User: The target is eukaryotic translation initiation factor 5A: MADNLDDSHFETGDSGASATYPMQCSALRKNGFVMLKSRPCKIVEMSTSKTGKHGHAKVHLVGIDIFTGKKYEDICPSTHNMDVPHVKREDYQLTDISDDDYLSLMSDNGELREDLKVPDGEVGGTVRAEHAAGKDILCTVLKSCGEEVVIAVKTNTALDK

The starting binder is a nanobody, numbered sequentially along its chain: EVQLVESGGGVVQPGGSLRLSCAASGFKITFLLESWVRQAPGKGPEWVSWISLDTGDTFYADSVKGRFTISRDNSKNTLYLQMNSLRPEDTALYYCATELPLDADFWSSSQGTLVTVSS

Structure prediction before any mutation:
Amino acid sequence: MADNLDDSHFETGDSGASATYPMQCSALRKNGFVMLKSRPCKIVEMSTSKTGKHGHAKVHLVGIDIFTGKKYEDICPSTHNMDVPHVKREDYQLTDISDDDYLSLMSDNGELREDLKVPDGEVGGTVRAEHAAGKDILCTVLKSCGEEVVIAVKTNTALDK
Amino acid sequence: EVQLVESGGGVVQPGGSLRLSCAASGFKITFLLESWVRQAPGKGPEWVSWISLDTGDTFYADSVKGRFTISRDNSKNTLYLQMNSLRPEDTALYYCATELPLDADFWSSSQGTLVTVSS
């Protein structure tokens, strides 16, 4: 039955909390967040125009995918609801990298998580290189819409003396 | 303490050019996305440009397309904004942001770099 669902896809979020909440398009702001093409995006441009004879205002939105950096655009009527993602960012101390590329990440209260892999690309390369050099590393994890990815690595250079 | 330091601002005539720089002080940092934001006197923040360090893709506000170029020198851990064909409406305090801020805390302590375009 997986192929018989119309536009339905698996949600990756928790069943007890929605990954998004509705907001009227006219209430969106630059530097806020919105779902565009099913991706969590940061709004980088907004413009409003009237395109209809009866004052049907439209909002043109430009957003940047917070995980991939890809640009998306959409136009929505000002009174229409758009989905807004919940977005969370948290820093963790890296304690180890496993043989199969899982990160051991420690929160401020000392709890350990091991469910995230080293990211691809330059961020992941930095994680591996700085860890191999024995440096103290903070990993910034971005969470939204069922995705959690290390998006930044911070190495405290003041401690390298 | 972690601080972002912007530089390269100044006073130029319309049609002039400036190159802004941003470097982190007190840490080495690698971000997926880096950006320039500007704030004109009495206005709110306005997004100018983004770069994805993993893909190399660049993005610009319509008001600056074709005139501004964002780039990064990974060997120096420095973000740049080359601004050409400057106009009076580009007058603003320019800030860099080296990750997606959820609030103002991460980069709010930076002083920014002032660009003034006047004849």

Advisor: All structures and effects on binding described here are computed rather than measured.

User: With Phe31Trp and Phe59Ile, does the binder still hold onto the target as well as before?

Advisor: No, it is predicted to hold on far less well. In the parent, meaning the best design so far, Phe31 rests on target Ala152, and Phe59 covers target Ile64, Gly69, Lys70 and Lys71. The variant has no reliable pose. Tryptophan may crowd the first site, or isoleucine may cover too little of the second.

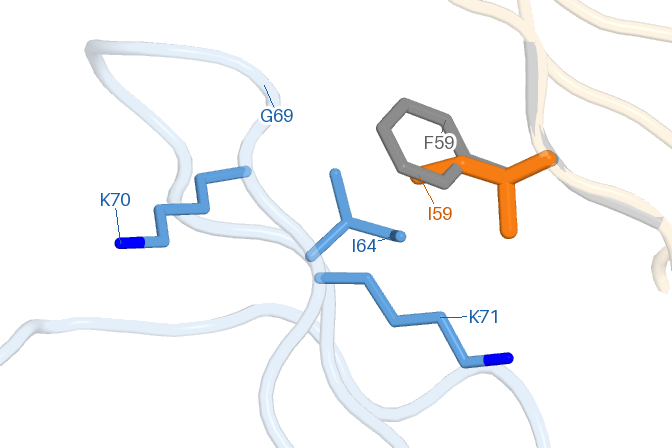
Phe59Ile overlaid on the parent's pose, with the old side chain gray, the new one orange, and target Ile64, Gly69, Lys70 and Lys71 blue. Only one of the repeated predictions is pictured each time, with dashes for its possible hydrogen bonds; some don't hold up in repeat predictions, and the text doesn't count them.

User: Would Thr30Lys with Leu32Arg disrupt binding?

Advisor: Yes, predicted binding is severely disrupted. Binder Thr30 nestles against target Glu122, Val123 and Thr126, hydrogen-bonding to the last, while binder Leu32 lies on target Phe67 and Ile151. Both also make backbone hydrogen bonds to a target strand. The variant cannot be placed confidently; long, charged side chains probably fit this close pairing poorly.

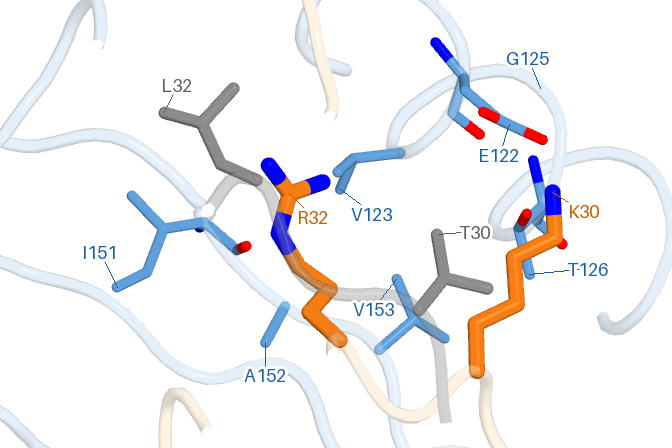
Thr30Lys and Leu32Arg on the parent's pose, near target Glu122, Thr126 and Ile151.

User: Tell me plainly whether Lys28Tyr with Ile29Phe helps or harms binding.

Advisor: It harms predicted binding greatly. The parent's Lys28 forms a salt bridge with target Glu130, and its Ile29 leans on target Lys154. Tyrosine gives up that charge and phenylalanine adds bulk. Either could matter, and the new contacts are uncertain.

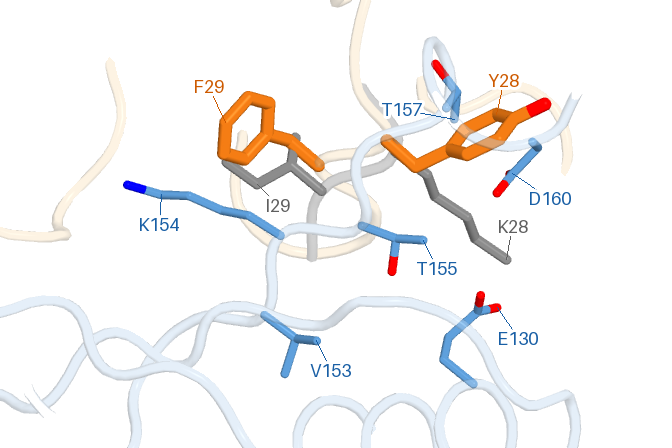
Lys28Tyr and Ile29Phe on the parent's pose, near target Glu130, Lys154 and Thr155.

User: Does the Thr30Lys, Pro101Ala variant gain or lose affinity compared with the parent?

Advisor: It loses much of its predicted affinity and has no dependable pose. Lysine removes the hydroxyl that bonds to target Thr126, while binder Pro101 had a backbone hydrogen bond to target Lys42. Both variants carrying Thr30Lys fare badly, which casts suspicion on it without isolating it.

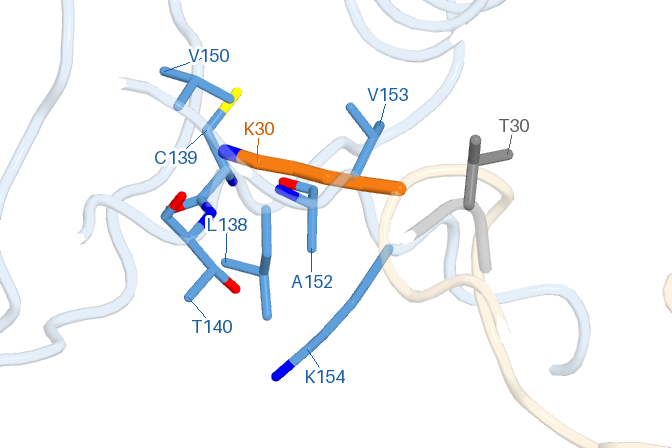
Thr30Lys on the parent's pose, with target Ala152, Val153 and Lys154.

User: Does the Lys28Ile, Leu102Pro variant hold on as well as the parent?

Advisor: No, its modelled hold is weaker. Isoleucine cannot keep the salt bridge to target Glu130, and proline replaces a leucine lying against target Phe33, Val87, Lys88 and Arg89. Lost charge or a constrained loop could be responsible, but there is no trustworthy pose to check.

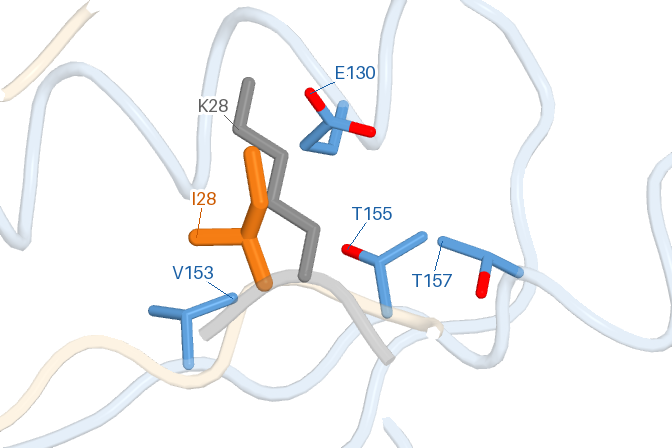
Lys28Ile on the parent's pose, beside target Glu130 and Thr155.

User: Would Phe27Pro with Leu102Tyr disrupt binding?

Advisor: Yes, computed binding falls sharply. Binder Phe27 only grazes target Thr155 and Thr157, so proline may act by distorting the binder's own loop. Tyrosine might also be too large for the leucine's place by target Phe33 and Arg89. How this variant sits is unresolved.

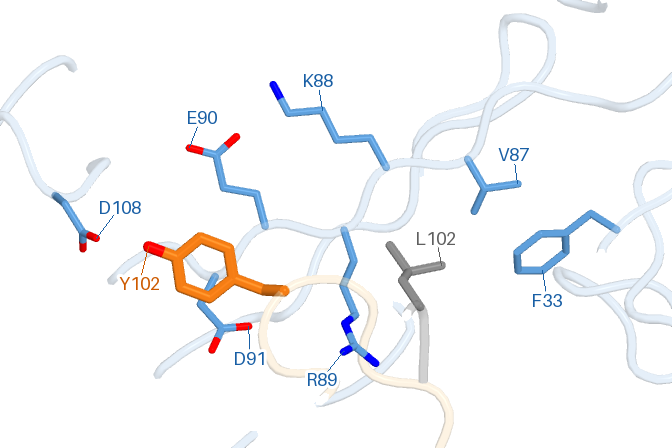
Leu102Tyr on the parent's pose, among target Phe33, Val87, Lys88 and Arg89.

User: Does Leu33Gly alone help or harm?

Advisor: It harms predicted binding. Binder Leu33 contacts target Ile66 and Gly69. No reliable pose emerges for the variant, but glycine has no side chain to cover that surface and probably loosens the backbone too.

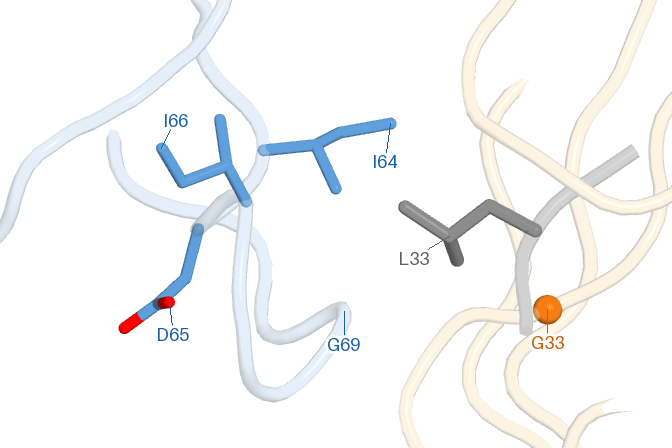
Leu33Gly beside target Ile64, Asp65, Ile66 and Gly69.

User: Explain whether Leu102Asp gains or loses affinity.

Advisor: It loses predicted affinity. Target Lys88 and Arg89 might seem to invite an acid, but the leucine also touches nonpolar target Phe33 and Val87. Stripping water from aspartate there may cost more than the attraction repays, though its placement is uncertain.

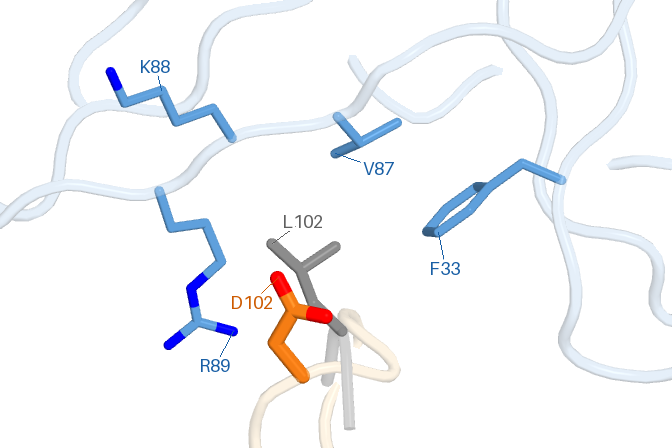
Leu102Asp with target Phe33, Val87, Lys88 and Arg89.

User: Does the Leu53Thr, Leu102Ala variant still hold on as well?

Advisor: Yes, and it is predicted to hold even better, so it becomes the parent. Binder Leu53 skims target Glu122, and threonine skims both that residue and Val123. Binder Ala102 gives up the leucine's packing and just brushes target Arg89. These contacts do not explain the gain, and neither mutation can be credited alone.

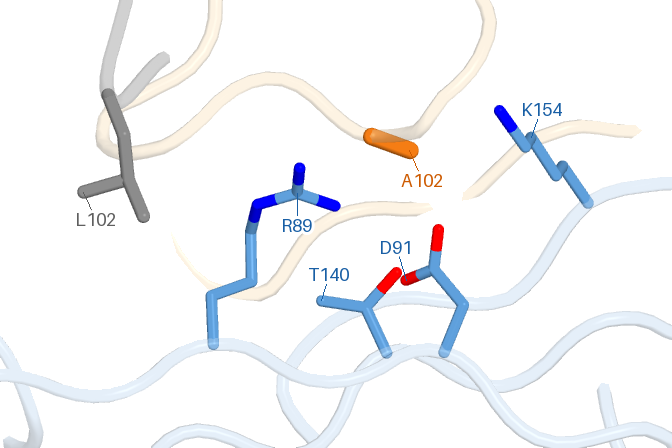
Leu102Ala, with the old binder laid onto the new pose, near target Arg89, Asp91 and Thr140.

User: Would Glu99Ser with Ala102Trp disrupt this new parent's binding?

Advisor: Yes, binding is expected to weaken. In this parent, Glu99 lies against target Lys42, and Ala102 hardly reaches target Arg89. The variant lacks a convincing pose. Serine removes an acid from basic surroundings, and tryptophan may be hard to accommodate.

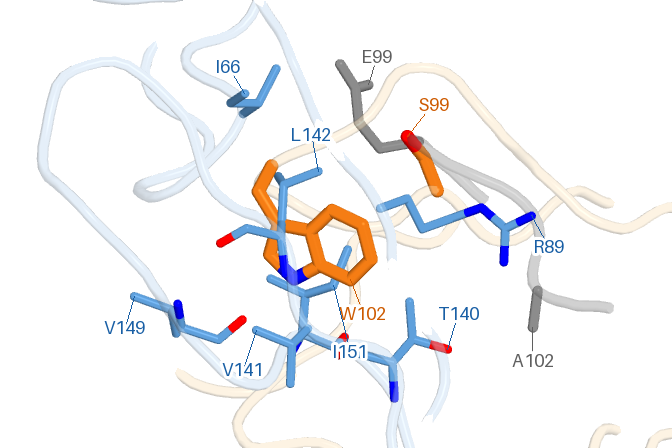
Glu99Ser and Ala102Trp on the parent's pose, with target Ile66, Arg89 and Leu142.

User: Plainly, does Ile29Leu with Leu32Ile help or harm?

Advisor: It harms modelled binding badly. Binder Ile29 meets target Lys154, while binder Leu32 sits on target Phe67 and Ile151 and bonds to the latter's backbone. The new contacts are unclear, but both mutations preserve size and hydrophobicity, which points to shape. Branching nearer the backbone at binder position 32 might disturb the strand pairing.

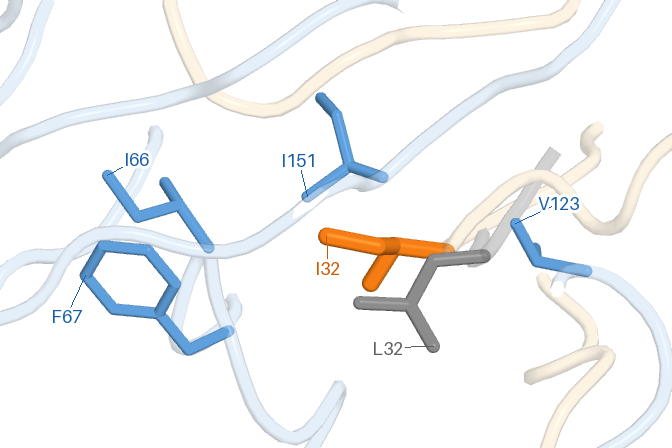
Leu32Ile on the parent's pose, near target Ile66, Phe67 and Ile151.

User: Does Thr30Tyr with Thr53Glu gain or lose affinity?

Advisor: It loses a great deal of computed affinity, with no credible pose. A tyrosine ring probably cannot fit the threonine's niche by target Val123 and Thr126. Glutamate, meanwhile, replaces a light contact with target Glu122 and could be repelled by it.

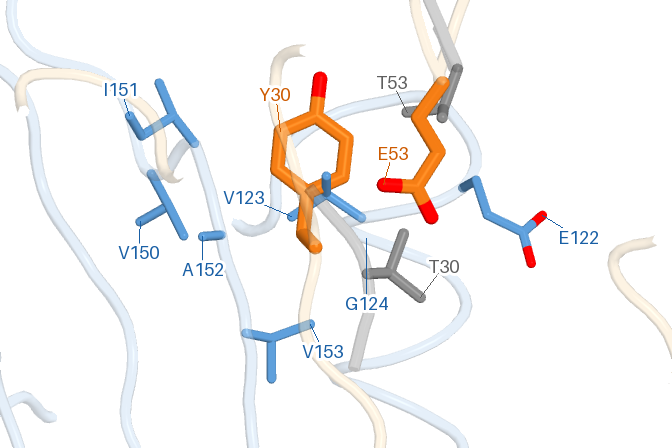
Thr30Tyr and Thr53Glu on the parent's pose, near target Glu122, Val123 and Val153.

User: With Pro101Ala alone, does the binder hold on as well as before?

Advisor: Yes, and its predicted hold is better, making this the parent. Binder Pro101 had only a glancing contact with target Arg89; alanine instead lightly touches target Phe33 and Leu142. Elsewhere, binder Pro45 gains a backbone hydrogen bond to target Lys30, and binder Phe59 stops packing against target Lys71. Removing proline may let the binder settle differently. This also further implicates Thr30Lys in their earlier pairing, although the parent differed.

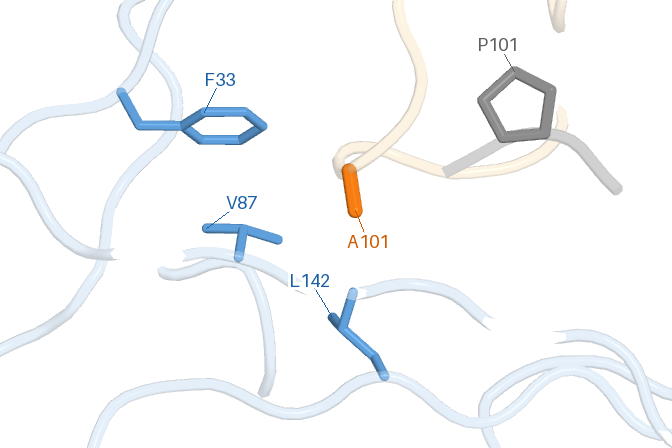
Pro101Ala, with the old binder laid onto the new pose, near target Phe33, Val87 and Leu142.

User: Would Ile29Ala with Asp54Arg disrupt binding?

Advisor: No, it enhances predicted binding, and both mutations are carried forward. Binder Ala29 keeps the contact with target Lys154. Binder Asp54 scarcely reached target Asp120 and Gly121, whereas arginine lies against Asp120. Replacing an acid with a base there plausibly helps, though it is not tried alone. Binder Lys28 loses its packing against target Glu130 but keeps the salt bridge.

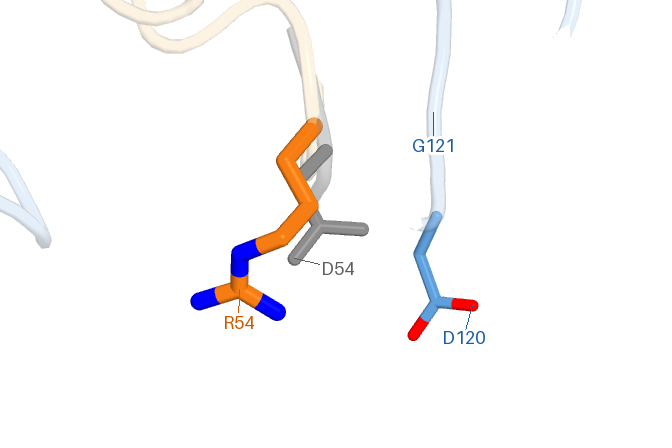
Asp54Arg beside target Asp120 and Gly121.

User: Tell me whether Ala29Val with Glu99Lys helps or harms.

Advisor: It harms predicted binding severely. The parent's Glu99 forms a salt bridge with target Arg89, so lysine would bring like charges together. That seems the likelier cause, since both alanine and the larger isoleucine fit against target Lys154. Still, with no reliable pose or separate variant, valine cannot be cleared.

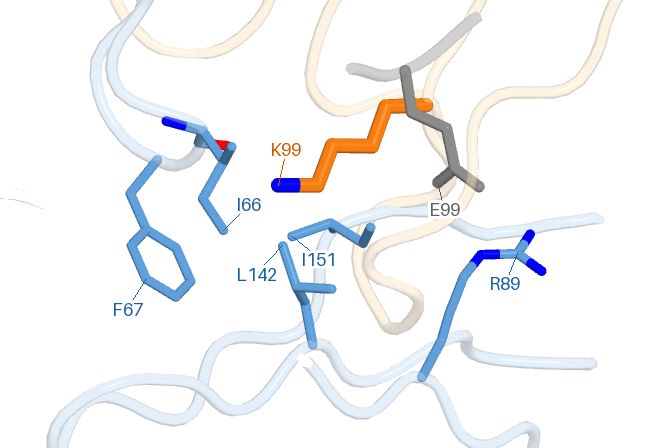
Glu99Lys on the parent's pose, near target Ile66, Arg89 and Leu142.

User: Does the Leu100Trp, Ala102Leu variant gain or lose affinity?

Advisor: Neither; predicted affinity is about the same, and the parent stays. Binder Leu100 contacts target Lys42 and Ile64, with a backbone hydrogen bond to the lysine, whereas tryptophan rests on target Arg89. Binder position 102 swaps faint contacts with target Phe33 and Lys42 for one with Asn31. The new packing may offset what is lost.

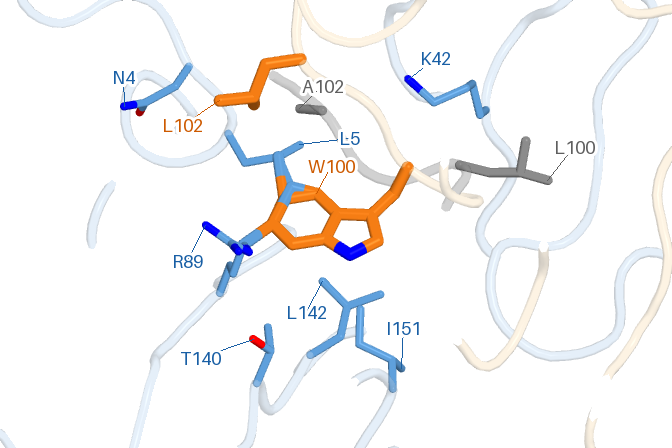
Leu100Trp and Ala102Leu with target Lys42, Arg89 and Leu142.

User: Does the Arg54Tyr, Ala101Gly variant still hold on as well?

Advisor: No, its computed hold is far weaker, and the pose shifts. Binder position 54 leaves target Asp120 and only grazes Thr68. Glycine loses the alanine's packing against target Leu142, merely brushing Phe33, Lys42 and Ile66. Binder Glu99 switches its salt bridge from target Arg89 to Lys42, and binder Thr30 and Phe31 lose packing against target Thr126 and Lys154, respectively. Lost charge or a floppier loop may unsettle the wider interface.

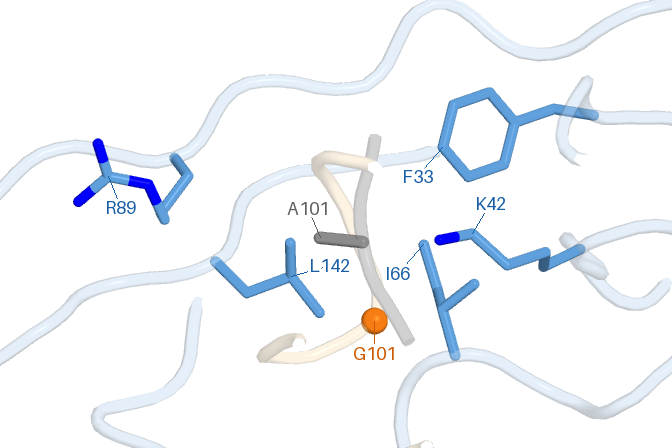
Ala101Gly with target Phe33, Lys42, Ile66, Arg89 and Leu142.

User: Which design is best overall?

Advisor: The one combining Ile29Ala, Leu53Thr, Asp54Arg, Pro101Ala and Leu102Ala. It is predicted to bind far better than the start, with a confidently modelled interface.

Its sequence is: EVQLVESGGGVVQPGGSLRLSCAASGFKATFLLESWVRQAPGKGPEWVSWISTRTGDTFYADSVKGRFTISRDNSKNTLYLQMNSLRPEDTALYYCATELAADADFWSSSQGTLVTVSS

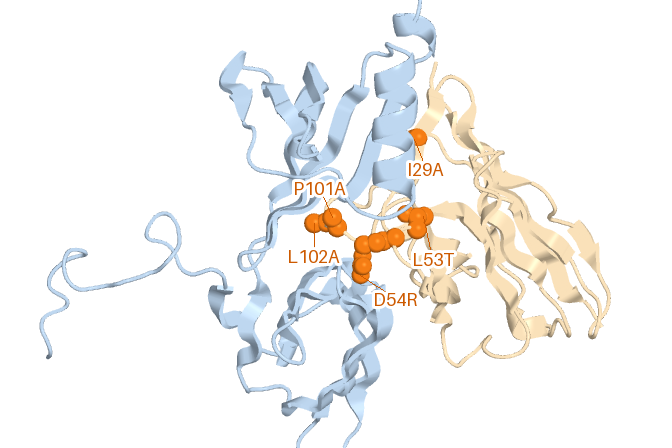
The final complex, with the target pale blue, the binder pale orange and side chains that differ from the start as orange spheres.

User: What does this target want from a binder?

Advisor: The predictions favor backbone pairing of binder positions 28, 30 and 32 with target Thr155, Val153 and Ile151. Along that stretch, they favor lysine at 28 for target Glu130, a small hydroxyl-bearing threonine at 30 for target Thr126, and leucines at 32 and 33 for target Phe67 and Ile66. Alanine suffices at 29. The binder's aromatic Phe31, Trp47, Trp50 and Phe59 supply further packing.

They also favor complementary charges, with binder Arg54 by target Asp120 and binder Glu99 by target Arg89. Alanines suit binder positions 101 and 102, although leucine at 102 is tolerated alongside tryptophan at 100.

The clearest things to avoid in the binder are glycine at 33, aspartate at 102 and a return to proline at 101, each compared alone. Paired mutations also argue, less directly, against bulk at 30, charge or altered branching at 32, and removing or reversing the charges at 28, 54 and 99.